Researcher: The target is a predicted diverged CheY domain-containing protein from Methyloversatilis, possibly one domain of it: MAILVVGGDHPNQFADSAREAGVDRLHHWSGRRAADHHQPLPRDLRGIVLLIDHVNHGMAARVRKLASANGLPVIYAARSRSQVRNALAQLAA

The starting design is an 84-residue minibinder: MNFKYGKQLKKIFEKNAPGATKKELKLFQKIFDEEIAKAKAKGKKADPEKTVMKIMARFNAHKVNPRLADQPFDAVLKLVKKIL

Folding the sequences together gives this model.
């Protein structure tokens, strides 16, 4: 299964937490690139973690709309290792 | 328990997140009131969307059910825009 993290600059800091949670693929959208506003959701997502400190209004709204249309939960988190680890664990359970 | 916006939030959760327990609703109401008070105390017009996202992140940090934050998000945002 896969999880999408939206926001933040360096998703590699969460790779260990994703592996611990049993996440096979961790996708990342920074929200700073034009492609992030056009590309479809990755396949097989269990859910989405939205990092509230590093996402603009338009990207947050787009992600929430896409998640709703696909029945995917969104967890809002600050960019801290413990909050992201907890969000990944909740989605993978 | 007297939450300043408690009735409005209860109605929002009944409509948008009916699975929330009374304890979860009370937690959300507490966080909501605290973050609104912080936003008003800053003396500049706070961003309603950032305020709601802070509320949701604090709420998620205390809970296991991710649906309880994202389901009522738009209704909560509408309320915060009226307050701020």
């Amino acid at each position: 299964m896969a999880i999408l993290v939206v926001g933040g600059d360096h998703p590699n800091q969460f790779a260990d937490s994703a592996r611990e949670a049993g996440v096979d693929r961790l996708h990342h959208w920074s929200g700073r690139r034009a492609a992030d506003h056009h590309q479809p959701l990755p396949r097989d997502l269990r859910g989405i973690v939205l990092l509230i400190d590093h996402v603009n209004h338009g990207m947050a709204a787009r992600v929430r709309k896409l998640a709703s249309a696909n029945g995917l939960p969104v967890i809002y988190a600050a960019r801290s290792r413990s909050q992201v680890r907890n969000a990944l664990a909740q989605l993978a359970a | 328990m007297n939450f300043k916006y408690g009735k409005q939030l209860k109605k929002i959760f009944e409509k948008n997140a009916p699975g929330a327990t009374k304890k979860e609703l009370k937690l959300f109401q507490k966080i909501f009131d605290e973050e609104i008070a912080k936003a008003k105390a800053k003396g500049k017009k706070a961003d309603p969307e950032k305020t709601v996202m802070k509320i949701m992140a604090r709420f998620n940090a205390h809970k296991v059910n991710p649906r309880l934050a994202d389901q009522p998000f738009d209704a909560v945002l509408k309320l915060v825009k009226k307050i701020l």

Where do they meet?

Modeller: Binder helices 3 and 4 cover the target's Pro73, Val74, Ile75 and Tyr76, with Ile52, His57, Arg64 and Gln90 around them. Nothing here is measured: structures and outcomes alike are computed. Each mutant is compared with the parent, the best binder so far.

Researcher: Met56 in helix 3 rests against target Tyr76. What happens to binding with M56L?

Modeller: It is predicted to weaken. Leucine still touches Tyr76, so perhaps methionine's flexible, unbranched chain fits the ring better.

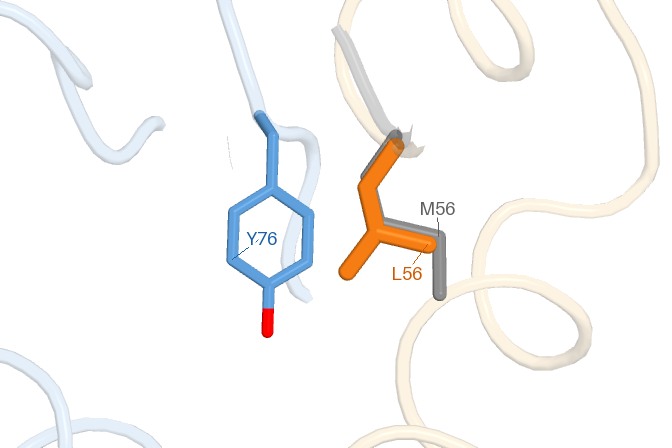
M56L beside target Tyr76, with the old side chain gray, the new one orange and target residues blue. Each close-up shows one of several predicted models, with close polar atoms joined by dashes; the text counts only contacts that most of the models share.

Researcher: Pro66 in helix 4 touches target Pro73 and Ile75. True or false: P66V would outperform the parent.

Modeller: False, it is predicted to underperform. Valine holds neither contact, perhaps because it is too short, and neighbouring contacts rearrange.

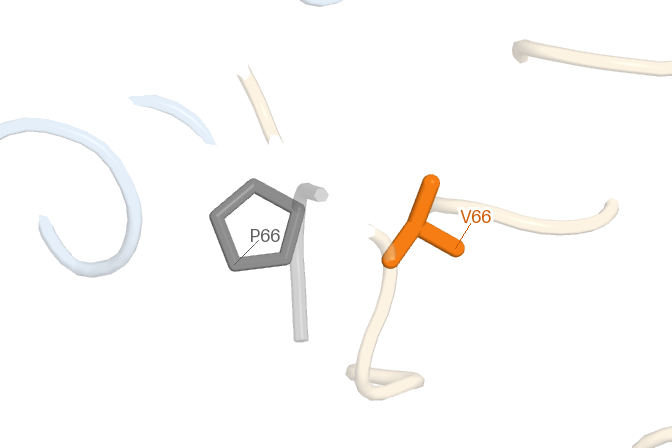
P66V, with the old binder overlaid on the new pose and no target residue close enough to draw.

Researcher: Glu49 in helix 3 hydrogen-bonds to target His57 and leans against it. Where does E49D land relative to the parent?

Modeller: On par, as modelled. The shorter acid keeps both interactions, so length seems unimportant here.

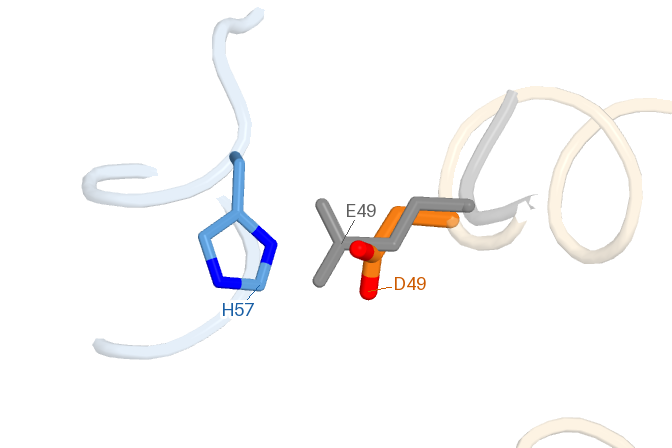
E49D beside target His57.

Researcher: Asn60 in helix 3 touches target Ile75 and hydrogen-bonds to the backbone of Tyr76. What does N60Y do?

Modeller: Predicted binding gets weaker. Tyrosine keeps the Ile75 contact but loses the hydrogen bond, which the amide is probably better shaped to make.

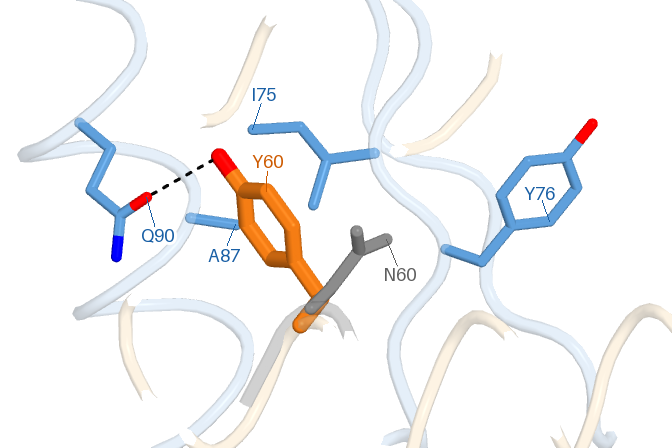
N60Y with target Ile75, Tyr76, Ala87 and Gln90.

Researcher: True or false: N60Q, replacing that same asparagine, would beat the parent.

Modeller: True, in the prediction. Glutamine keeps Ile75 and bonds to the backbone of both Val74 and Tyr76. Its extra carbon probably lets the amide reach further along the target's strand. N60Q joins the parent.

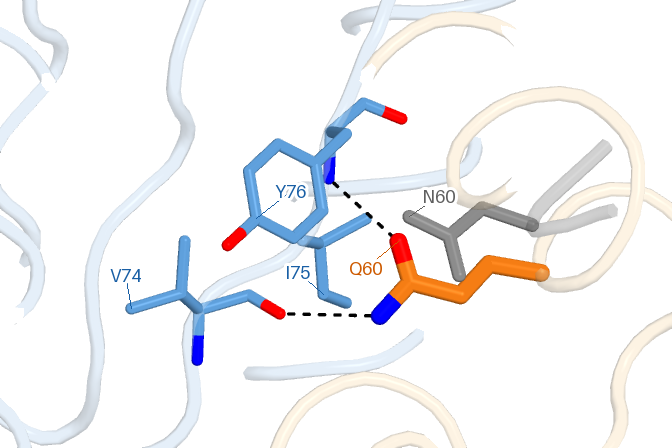
N60Q with target Val74, Ile75 and Tyr76.

Researcher: Phe73 in helix 4 lies against target Arg64 and Tyr76. Where does F73L land?

Modeller: Far below the parent in predicted binding. Leucine touches both, but binder Asp74 loses its salt bridge to Arg64. A flat ring likely suits the arginine and tyrosine better than a branched chain.

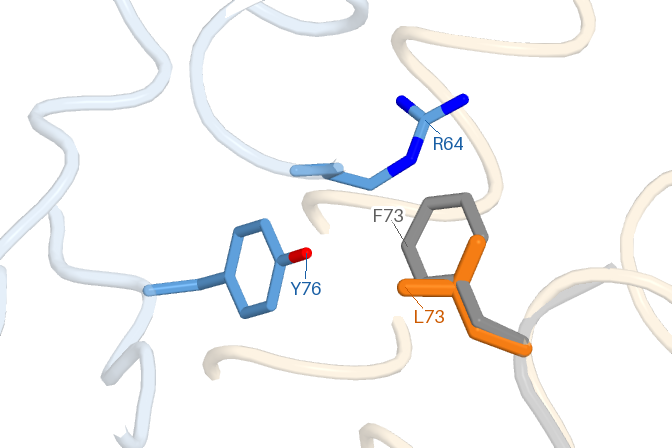
F73L with target Arg64 and Tyr76.

Researcher: What if we go with D74W, replacing the helix 4 aspartate that pairs with target Arg64?

Modeller: Binding is expected to weaken. Tryptophan touches Arg64 but cannot complement its charge, a plausible cost.

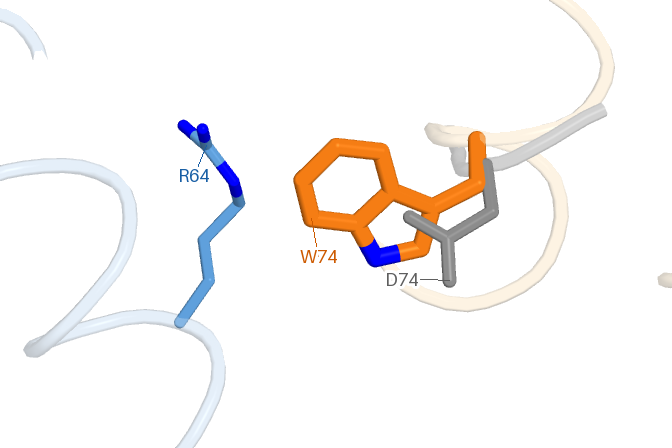
D74W beside target Arg64.

Researcher: Ala69 in helix 4 just grazes target Tyr76. True or false: A69L would outperform the parent.

Modeller: False, it is modelled as weaker. Leucine makes no lasting target contact, so this spot may suit only a small side chain.

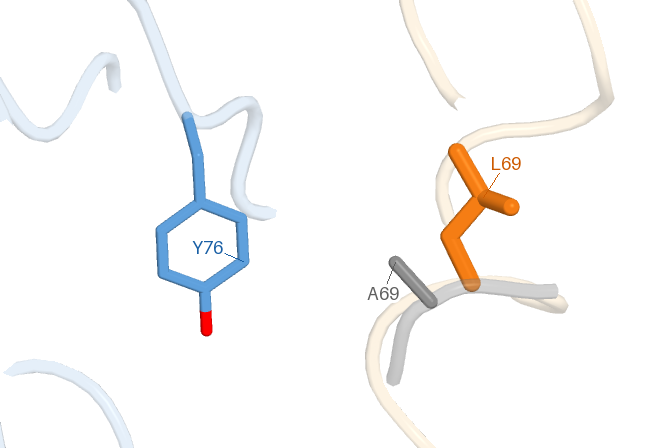
A69L near target Tyr76.

Researcher: Met53 in helix 3 touches target Ile52, Ala60 and Tyr76. Where does M53Y land?

Modeller: Level with the parent in the prediction, so methionine stays. Tyrosine keeps Ile52 and Tyr76 and trades Ala60 for Val55, apparently an even exchange in this hydrophobic patch.

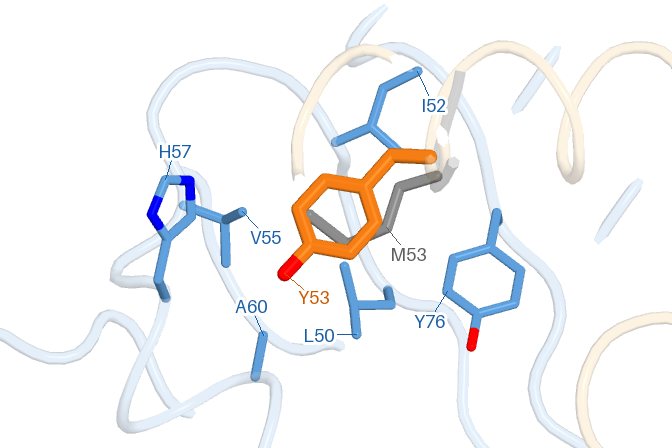
M53Y with target Leu50, Ile52, Val55, His57, Ala60 and Tyr76.

Researcher: In this parent, Pro66 touches only target Ile75. What happens with P66I?

Modeller: Predicted binding improves, and P66I is carried forward. Isoleucine contacts both Pro73 and Ile75, although binder Asp74 loses its salt bridge. It may span a gap that valine cannot, though the valine mutant has a different parent.

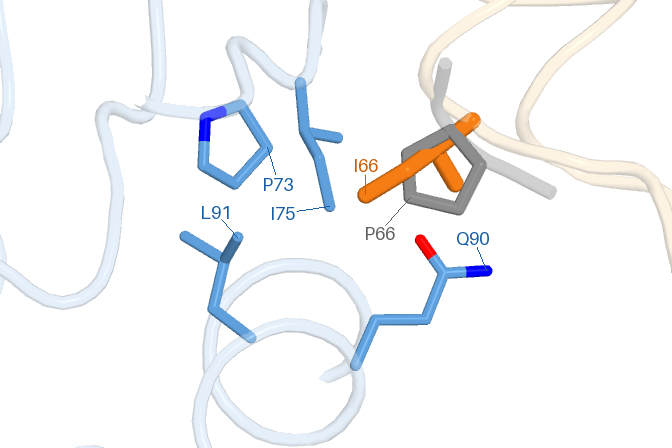
P66I with target Pro73, Ile75, Gln90 and Leu91.

Researcher: Asp70 in helix 4 brushes target Leu72, Pro73, Val74 and Tyr76. True or false: D70N would beat the parent.

Modeller: False, the two are predicted to tie, and aspartate stays. Asparagine touches Arg64 and Val74 and hydrogen-bonds to Tyr76. The contacts don't explain why that brings no gain.

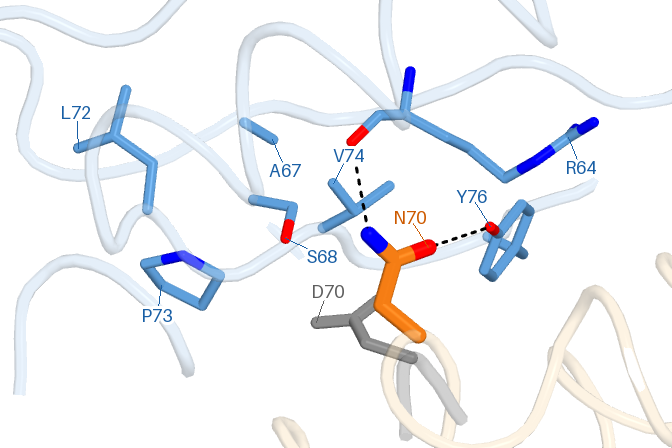
D70N with nearby target residues, including Arg64, Val74 and Tyr76.

Researcher: Arg67 in helix 4 lies along target Pro73 and hydrogen-bonds to the backbone of Gly71. Where does R67F land?

Modeller: Far below the parent, as computed. Phenylalanine holds no contact, the pose shifts, and binder Ile66 leaves Pro73 and Ile75. Arginine's long reach and donor groups probably anchor this end of the helix.

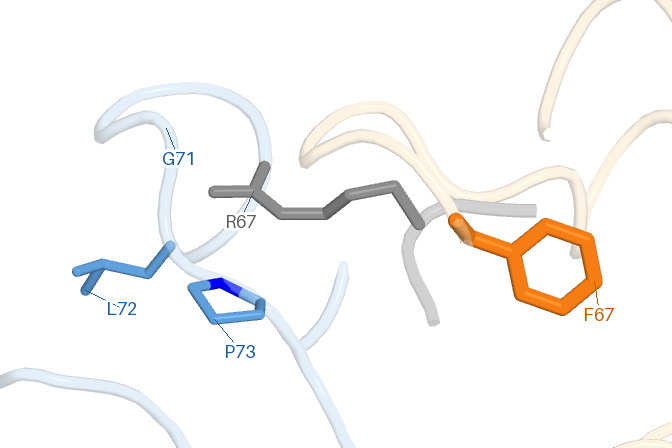
R67F with target Gly71, Leu72 and Pro73.

Researcher: Glu49 now touches target His57 and forms a salt bridge with Arg64. What does E49H do?

Modeller: Predicted binding is roughly unchanged, so glutamate stays. Histidine keeps the His57 contact while binder Asp74 takes over the salt bridge, which may compensate.

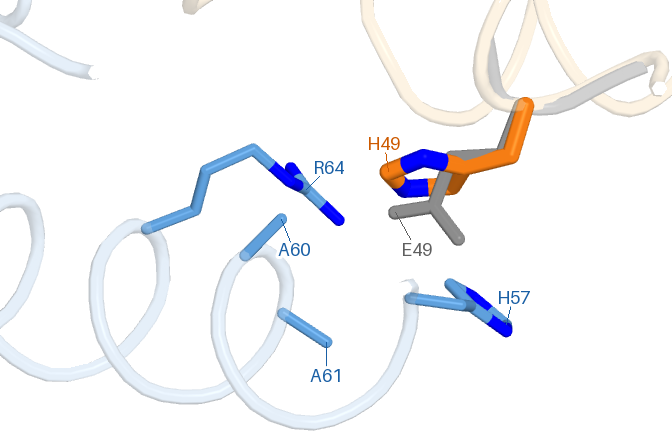
E49H with target His57, Ala60, Ala61 and Arg64.

Researcher: Gln60 bonds to the backbone of target Val74 and Tyr76, touches Ile75, and bonds to Gln90 through its own backbone. True or false: Q60E would outperform the parent.

Modeller: False, it is predicted to do far worse. Glutamate keeps only Ile75, and binder Ile66 loses its contacts too. The shape is similar, but a carboxylate cannot donate a hydrogen bond to a backbone carbonyl, and its charge is probably costly to bury.

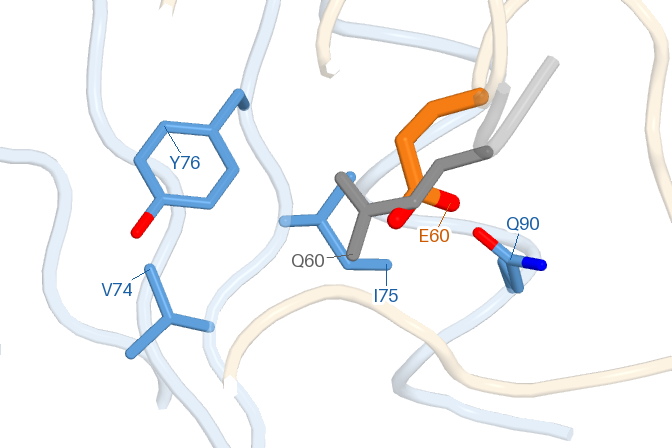
Q60E with target Val74, Ile75, Tyr76 and Gln90.

Researcher: Met53 currently touches target Ile52 and Tyr76. Where does M53I land?

Modeller: Far below the parent in predicted binding. Isoleucine keeps both contacts, but binder Arg67 loses its bond to Gly71 and binder Ala69 leaves Tyr76. Branching next to the backbone, which methionine and tyrosine lack, may unsettle the fit.

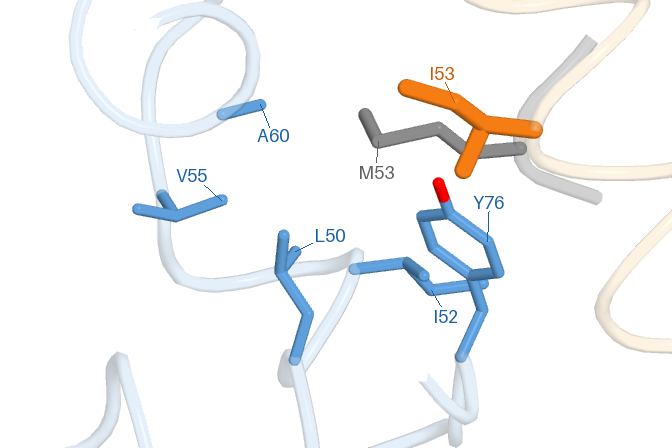
M53I with target Leu50, Ile52, Val55, Ala60 and Tyr76.

Researcher: Loop residue His62 skims target Gln90, Ile66 touches Pro73 and Ile75, and Arg67 holds Gly71 and Pro73. What happens with H62T, I66W and R67L together?

Modeller: Binding is predicted to get far weaker. None of the new residues holds a target contact, and the pose shifts. Losing the arginine may contribute, as R67F suggests, but the three effects can't be separated.

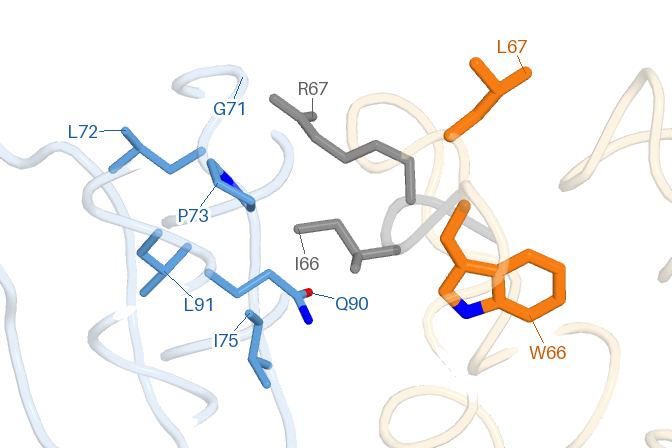
I66W and R67L with target Gly71, Leu72, Pro73, Ile75, Gln90 and Leu91.

Researcher: Met56 still rests against target Tyr76. True or false: M56F would beat the parent.

Modeller: False, it is expected to underperform. Phenylalanine touches Tyr76, but binder Ala69 no longer does. Like leucine, it may adapt to this space less well than methionine.

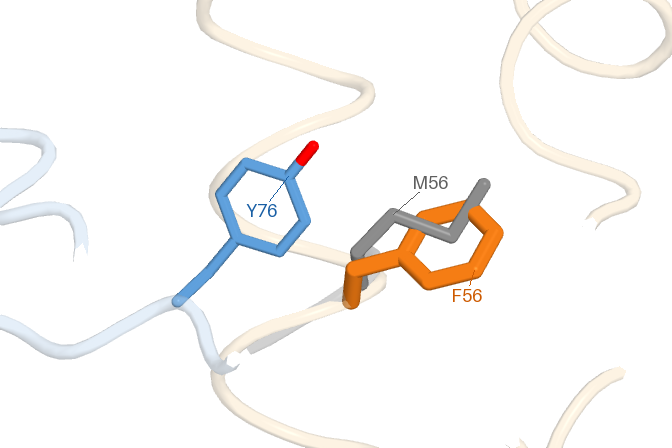
M56F beside target Tyr76.

Researcher: Met1 in a loop has no lasting target contact, Lys50 in helix 3 grazes target Ile52 and Asp53, and Phe73 lies against Arg64 and Tyr76. Where does the mutant with M1G, K50L and F73Y land?

Modeller: Above the parent in the prediction, so all three are kept. Gly1 makes no contact, Leu50 settles against Ile52, and Tyr73 keeps the ring contacts while adding a hydrogen bond to Arg64. Either the hydrophobic contact or the hydroxyl could help, but no mutant isolates them.

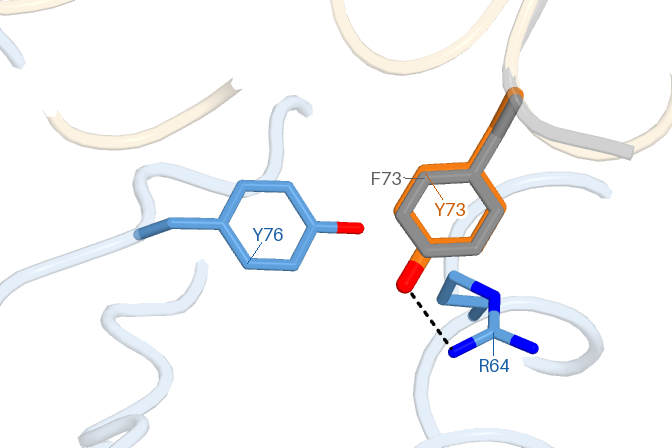
F73Y with target Arg64 and Tyr76.

Researcher: Which design is best overall?

Modeller: That one, carrying M1G, K50L, N60Q, P66I and F73Y. It is predicted to bind far better than the start, with a confidently modelled interface: GNFKYGKQLKKIFEKNAPGATKKELKLFQKIFDEEIAKAKAKGKKADPELTVMKIMARFQAHKVNIRLADQPYDAVLKLVKKIL

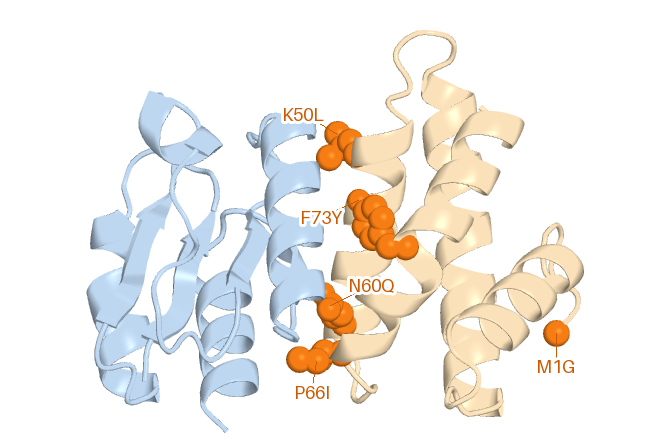
The final complex, with the target pale blue, the binder pale orange and side chains that differ from the start as orange spheres.

Researcher: So what does this target want from a binder?

Modeller: The predictions favor pairing its backbone and covering the hydrophobic surface alongside. Binder position 60 wants glutamine's neutral amide for the backbone of target Val74 and Tyr76. Position 67 wants arginine reaching Gly71, and position 66 wants isoleucine across Pro73 and Ile75. Position 73 wants an aromatic ring against Arg64 and Tyr76.

Around target Tyr76, they favor methionine at binder position 56, methionine or tyrosine at 53, and a small residue at 69. Leucine at 50 fits against target Ile52, though its separate value is unknown. Positions 49 and 70 tolerate the polar substitutions tried.

They disfavor an acid or a ring at 60, hydrophobic replacement of Arg67, valine at 66, isoleucine at 53, leucine at 73 and tryptophan at 74. Keeping the same contacts is no guarantee, since side-chain shape appears to matter too.